The surface this binder covers combines helices with a stretch of β-strand on antibiotic biosynthesis monooxygenase from an Acetobacteraceae bacterium. The binder is a 73-residue miniprotein. Every structure and every effect on binding described here comes from computation, not experiment.

Target sequence: MKQLKSRESLSMSETKIFITATITVEPKMFASLEPVLRDCADLSQKEAACLRYEVGADVQKVGRFVLSEIWENEAGFKAHLATAHFKKLGETLKKLSGVLDVIQTTPFSTMP

Starting binder: MTVEEHAEEIRRRLEGMLDENSRVDVRLMKDGWLKVRLTTRSDEGVTPMPVSIPLTVKNAPLVLAILKNFLFS

Folding the sequences together gives this model.
């Protein structure tokens, strides 16, 4: 009995997860947040499902950070949410009264 | 389920995770943003923790996962 690959129906759980997030703290809290956010980014980049995790500081608004993330699939993103480094970031933002905005995007393809 | 019904389910799930020192406000905005604010009382005062995330029918399970792990970690 031969088994050529079978077509599998596409599932949203199998598609990449694209996240753009912003984190805002009072400018005076920048020094308290930065090392935690750097550590979270470093550890997130080592997760097997992480395809991109980049953080930038907003040049026009001190205390605002933009996160650009790509995860292999929904399961990988959910595993990220359960990590110690994600939880540490959440605990830190709670102490610093940080604001989190999260969006999920569908990327535009460029023309070849 | 509609986006409004998903927002209400999310509210119920988050409310079920509260203790006596916390409350959660969940508001679905006309533009589709879900505005969530966890407020926690402690010896150090009242701490708000706001999160905003767009809600759709398709992403509702992911939105709930984000909120649960961020607010109650």
């Amino acid at each position: 009995m031969k088994q050529l690959k079978s077509r599998e129906s596409l599932s949203m759980s199998e598609t990449k997860i694209f996240i753009t997030a912003t984190i805002t703290v009072e400018p005076k809290m920048f020094a308290s947040l930065e090392p935690v956010l750097r550590d979270c980014a470093d550890l997130s980049q080592k997760e097997a499902a992480c395809l991109r995790y980049e953080v930038g500081a907003d040049v026009q608004k001190v205390g605002r950070f933009v996160l650009s993330e790509i995860w292999e699939n929904e399961a990988g993103f959910k595993a990220h949410l359960a990590t110690a480094h994600f939880k540490k970031l959440g605990e830190t933002l709670k102490k610093l009264s940080g604001v989190l905005d999260v969006i999920q995007t569908t990327p535009f393809s460029t023309m070849p | 389920m509609t986006v409004e019904e998903h927002a209400e389910e999310i509210r119920r799930r988050l409310e079920g995770m509260l203790d006596e020192n916390s409350r959660v406000d969940v508001r679905l905005m006309k533009d589709g943003w879900l505005k969530v604010r966890l407020t926690t009382r402690s010896d150090e005062g009242v701490t708000p923790m706001p999160v905003s995330i767009p809600l759709t029918v398709k992403n509702a399970p992911l939105v709930l996962a984000i909120l649960k792990n961020f607010l109650f970690s």

In the starting model, the binder's third strand pairs with target L100 and V102, while its second helix lies along the helical surface from target F77 to K94. Each mutant is built from and compared with the incumbent, the best design so far, which at first is the starting binder.

## Mutant 1: F70Q

The predicted binding of F70Q falls far short of the incumbent's. Binder F70 projects from the second helix into a nonpolar patch formed by target F86, G90, L93 and L100. With glutamine there, the complex cannot be modelled reliably. A likely reason is that the amide gives up hydrogen bonds to water and finds little to replace them.

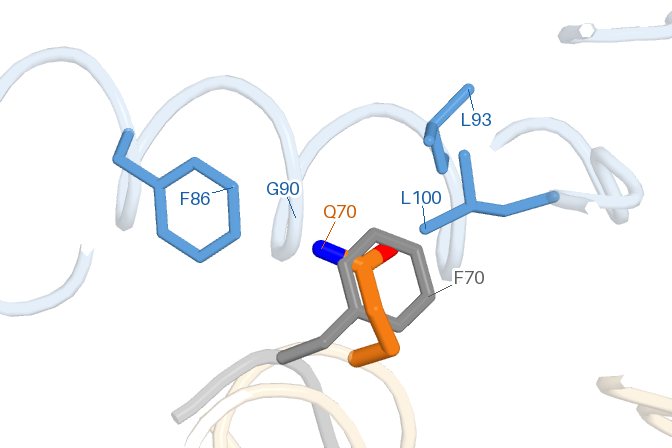
F70Q beside target F86, G90, L93 and L100, with the old side chain gray, the new one orange and target residues blue. Each close-up shows one of several predicted models, with close polar atoms joined by dashes; the discussion ignores those that don't recur across predictions.

## Mutant 2: I53K+L71R

I53K+L71R is predicted to be a much worse binder than the incumbent. Binder I53, on the third strand, touches target V102, and the backbone of binder L71, in the second helix, hydrogen-bonds to target K94. The mutant has no dependable placement. Both replacements trade a hydrophobic group for a positive charge, which could disturb packing or repel K94, but their effects cannot be separated.

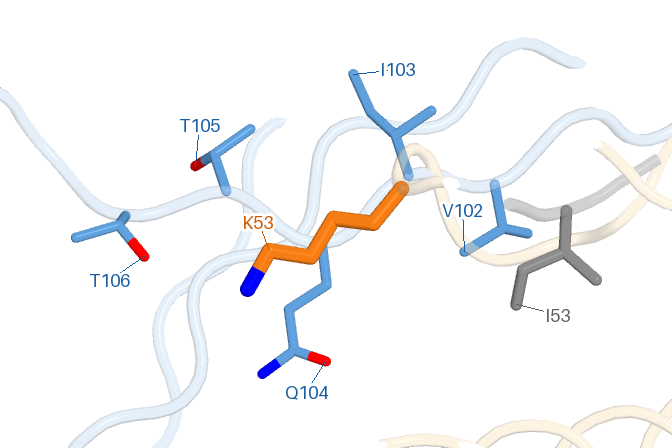
I53K, laid onto the earlier design's pose, with target V102, I103, Q104, T105 and T106.

## Mutant 3: S52W

Taken alone, S52W may well bind less tightly than the incumbent, according to the prediction. Binder S52 pairs through its backbone with target L100 and V102 and also hydrogen-bonds to target D101. Tryptophan leaves the binding geometry uncertain. It removes the hydroxyl, and its bulk may crowd strands that must approach closely to pair.

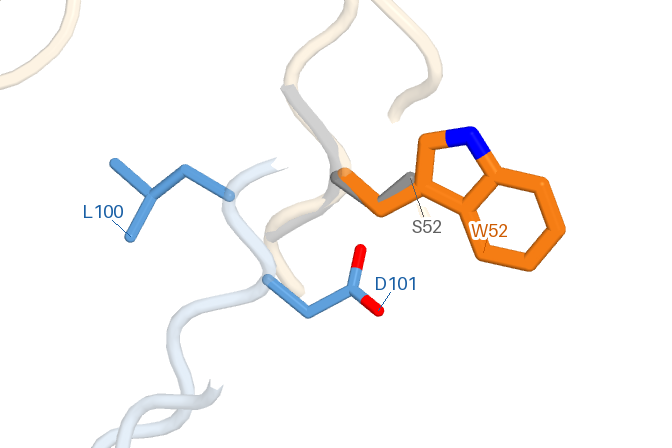
S52W, laid onto the earlier design's pose, with target L100 and D101.

## Mutant 4: F70E

Computation places F70E far below the incumbent. The ring that meets target F86, G90, L93 and L100 becomes a carboxylate, and no trustworthy complex emerges. Burying a charge without a partner is costly. Together with F70Q, this suggests that the patch needs a nonpolar side chain.

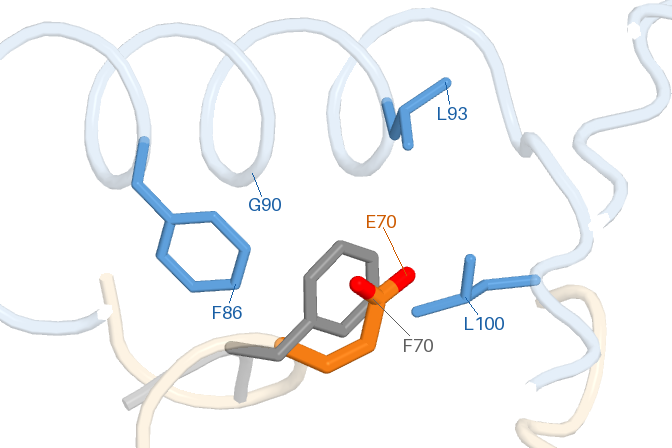
F70E, laid onto the earlier design's pose, with target F86, G90, L93 and L100.

## Mutant 5: K58M+N69Q

With K58M+N69Q, the complex is expected to form less readily than the incumbent's. In the binder's second helix, K58 rests against target M12 and N69 against target L81. Methionine removes a charge and glutamine lengthens an amide side chain. The mutant's position on the target is unresolved, and the old contacts do not explain why such mild changes cost anything.

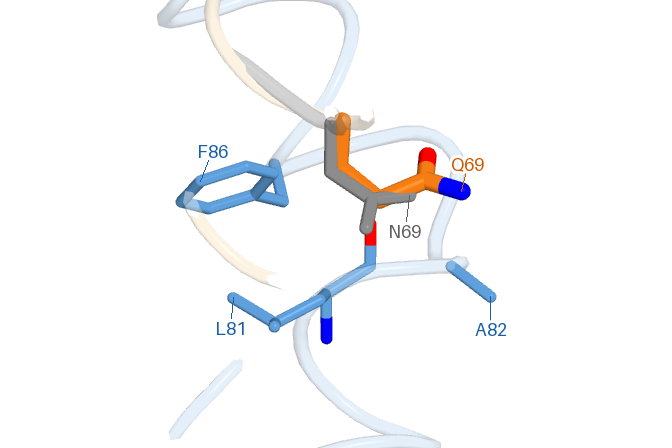
N69Q with target L81, A82 and F86.

## Mutant 6: K58L+L62I

In predicted binding, K58L+L62I underperforms the incumbent. Binder K58 meets target M12, and binder L62, one helical turn along, meets target F77. Both replacements are hydrophobic, yet the model settles on no reliable arrangement. Isoleucine branches closer to the backbone than leucine and may suit the helix less well, although the change at 58 could equally be responsible.

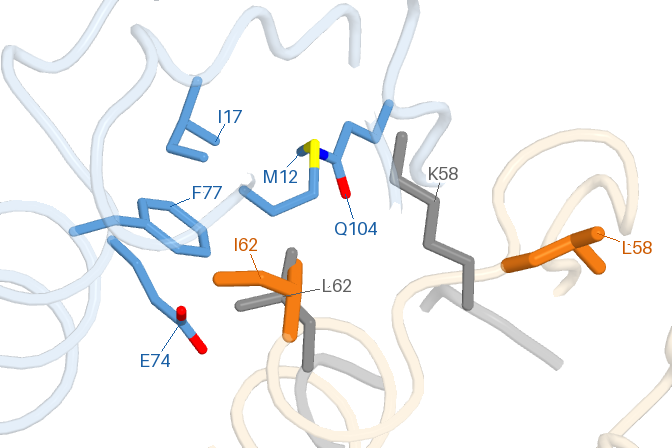
L62I and K58L with target M12, I17, E74, F77 and Q104.

## Mutant 7: L62K+A65L

L62K+A65L is computed to be a far worse binder than the incumbent. Binder L62 lies against target F77, and the small binder A65 against target K78. The new contacts cannot be read with confidence. Lysine would bring a charge to a nonpolar contact near the positive K78, while leucine needs more room than alanine, so either may contribute.

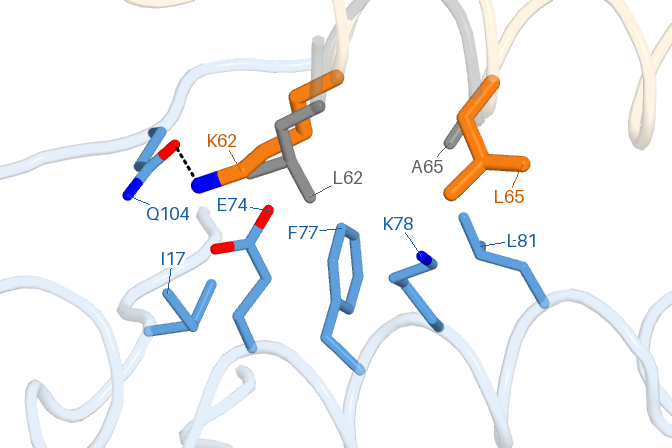
L62K and A65L with target I17, E74, F77, K78, L81 and Q104.

## Mutant 8: N69L+F70A

The prediction suggests that N69L+F70A binds less tightly than the incumbent. Leucine seems a reasonable neighbour for target L81, which binder N69 touches, but alanine at 70 would leave much of the patch around target F86 and L100 uncovered. The modelled complex is unreliable. Lost hydrophobic contact is a plausible cause, though neither replacement is tested alone.

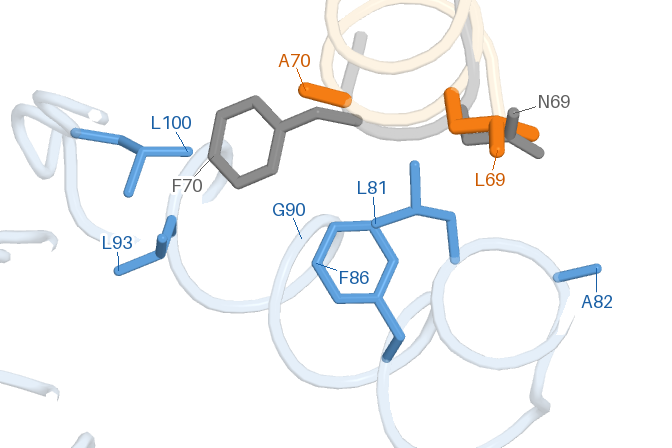
F70A and N69L with target L81, A82, F86, G90, L93 and L100.

## Mutant 9: M49L+F70I

The calculation places M49L+F70I far above the incumbent. On the binder's third strand, M49 touches target G90 and K94, whereas L49 touches L93 and K94. Binder I70 keeps the phenylalanine's partners, target F86, G90, L93 and L100. Binder N69 now reaches target F86, and binder A65 loses target K78.

The patch evidently accepts a side chain that is not aromatic, and the two branched residues may fit together better around target L93. The credit belongs to the pair, and this mutant becomes the incumbent.

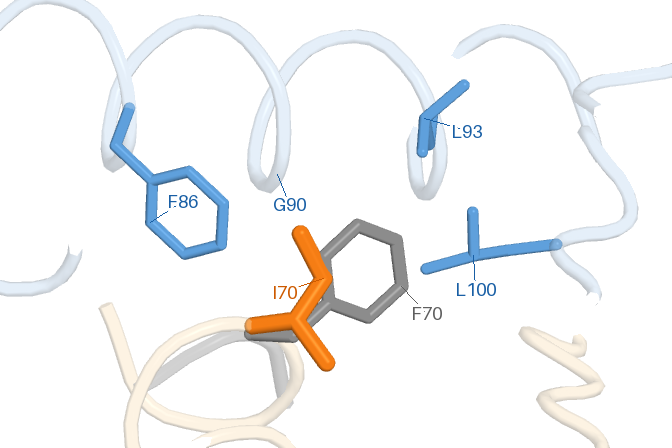
F70I with target F86, G90, L93 and L100.

## Mutant 10: T40V+P50D

After T40V+P50D, the complex is predicted to form much more readily than the incumbent's. Binder position 40, on the second strand, makes no lasting target contact with either residue. Binder D50 keeps the proline's contact with target V99 and backbone bond to L100, and adds a backbone bond to G98. Nearby, binder L38 and T47 engage target K94 and binder P48 meets target S97, while binder S52 loses its bond to target D101.

Proline has no backbone NH, so replacing it may let the strand pairing extend. Valine, which favors strands, could also help by steadying the binder's sheet. Both replacements join the incumbent.

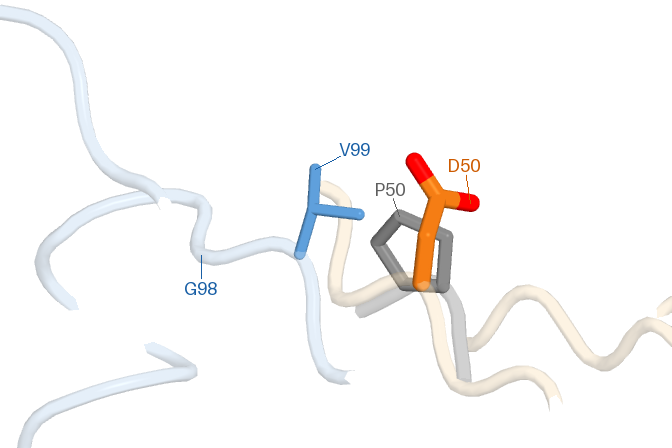
P50D with target G98 and V99.

## Mutant 11: P48Y

The modelled binding of P48Y surpasses the incumbent's. Binder P48, on the third strand, simply rests against S97 in a target loop, whereas Y48 hydrogen-bonds to it through the backbone. Farther along, binder I53 and P54 lose contact with target V102 and I103. The new bond suggests that the benefit comes from freeing the backbone of proline's ring. P48Y is carried forward.

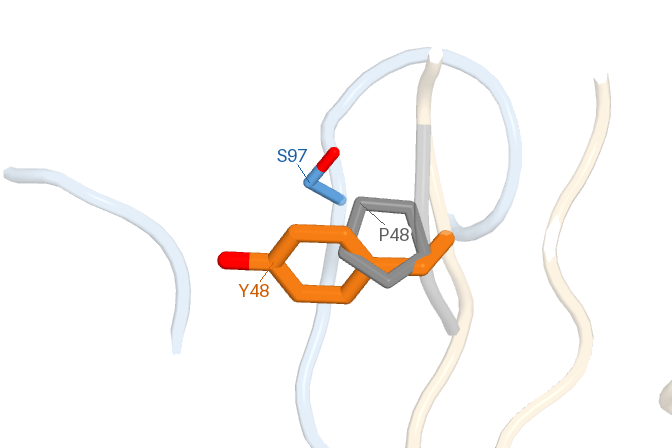
P48Y with target S97.

## Mutant 12: Y48F

Y48F is expected to be about as good a binder as the incumbent. Phenylalanine preserves the backbone hydrogen bond to target S97 and also leans against that residue. The tyrosine hydroxyl therefore seems dispensable, as befits a bond made by the main chain. The incumbent keeps Y48.

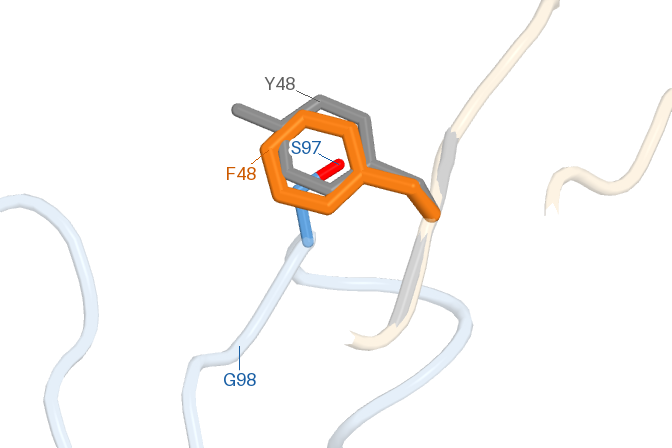
Y48F with target S97 and G98.

## Mutant 13: K58Y+N69Y

K58Y+N69Y may well bind as tightly as the incumbent, the model indicates. Binder Y58 only grazes target M12, which the lysine contacts steadily. Binder Y69 retains target L81 and F86 and adds A82, and binder P54 regains target I103. Gains and losses may cancel, or these contacts may matter little. Neither replacement is kept.

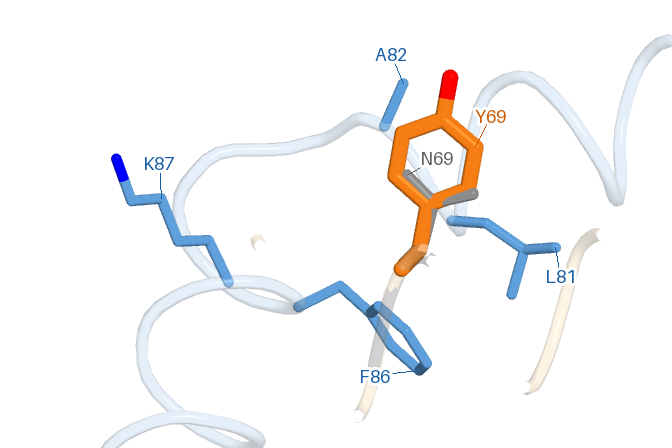
N69Y with target L81, A82, F86 and K87.

## Mutant 14: L38F+L49I

Computation puts L38F+L49I level with the incumbent. On the binder's second strand, F38 touches target K94 as leucine does. Binder I49 holds target L93 and K94 but lacks the incumbent's contact with G98. Binder Y48 pairs backbone to backbone with target S97, and binder I53 and P54 recover target V102 and I103. These hydrophobic exchanges seem tolerated, but the extra contacts bring no predicted advantage, and the incumbent stands.

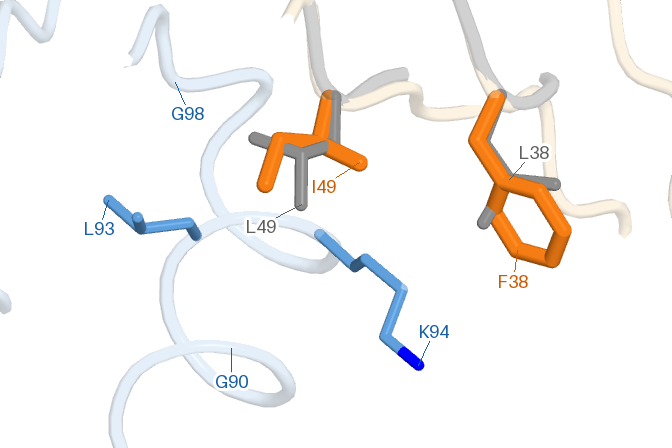
L49I and L38F with target G90, L93, K94 and G98.

## Mutant 15: Y48T+A65R

With Y48T+A65R, the complex is predicted to form about as readily as the incumbent's. Binder T48 keeps the backbone bond to target S97, suggesting that no aromatic ring is needed. Binder A65 hardly reaches target L81, whereas R65 lies against both L81 and K78, and binder L62 loses K78. Arginine's added contact may be offset by repulsion from that lysine. The incumbent is unchanged.

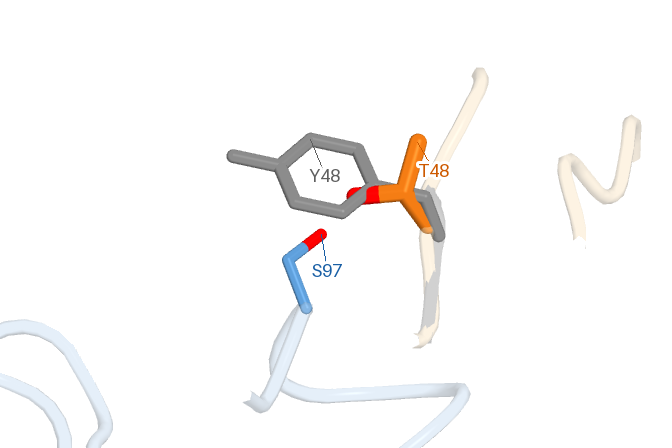
Y48T with target S97.

## Mutant 16: Y48F+S73M

The predicted binding of Y48F+S73M parallels the incumbent's. Binder F48 again bonds to and touches target S97. At the binder's C-terminus, S73 contacts target K87 and hydrogen-bonds to E91, while M73 retains only K87. Since Y48F alone is neutral, the bond to E91 appears to be worth little, perhaps because water competes for it. Neither replacement is adopted.

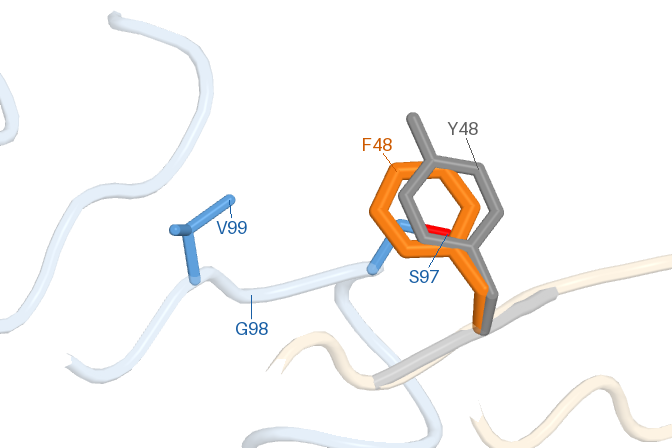
Y48F with target S97, G98 and V99.

## Mutant 17: L49F+V51R

L49F+V51R is computed to be a much poorer binder than the incumbent. Binder L49 sits against target L93, K94 and G98, and binder V51 against target L100. The mutant cannot be placed with any certainty. Phenylalanine may be too bulky for the space, and arginine would bring a long, charged group to a nonpolar contact. Either could disrupt the strand pairing, and the pair is discarded.

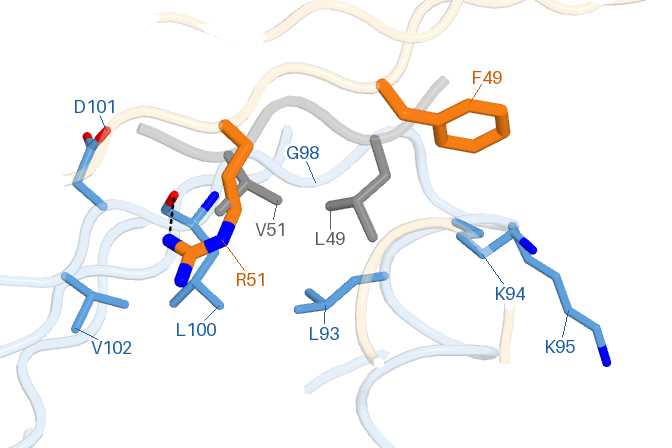
L49F and V51R with target L93, K94, K95, G98, L100, D101 and V102.

## What the target asks of a binder

The best design is mutant 11, which carries T40V+P48Y+M49L+P50D+F70I. Its interface is modelled with confidence, and its predicted binding is far better than the starting binder's.

Final binder: MTVEEHAEEIRRRLEGMLDENSRVDVRLMKDGWLKVRLTVRSDEGVTYLDVSIPLTVKNAPLVLAILKNILFS

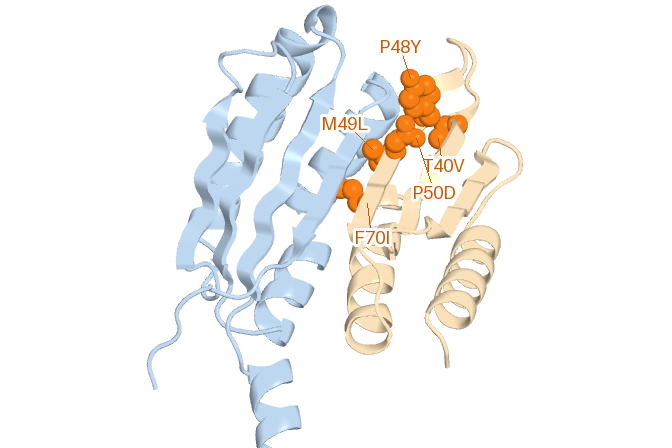
The whole final complex, with the target pale blue, the binder pale orange and the side chains that differ from the start as orange spheres.

The predictions favor a binder strand whose backbone is free to hydrogen-bond along target S97, G98, L100 and V102. Binder positions 48, 50 and 52 carry these bonds. Proline is best avoided at 48, where tyrosine, phenylalanine and threonine all serve, and probably at 50, where aspartate arrives together with V40. At 52, serine is preferred to the bulky tryptophan.

They also favor medium-sized hydrophobic side chains against target F86, G90, L93 and L100: isoleucine at binder position 70, leucine or isoleucine at 49, and valine at 51. Along the binder's helix, L62 and I66 cover target F77 and L81, and the backbone of L71 bonds to target K94. Polar or charged residues at 70 are the clearest thing to avoid. Positive charges at 51, 53, 62 and 71 are also suspect, though each is seen only alongside another replacement. At binder positions 38, 65, 69 and 73, the larger side chains tried bring no predicted gain.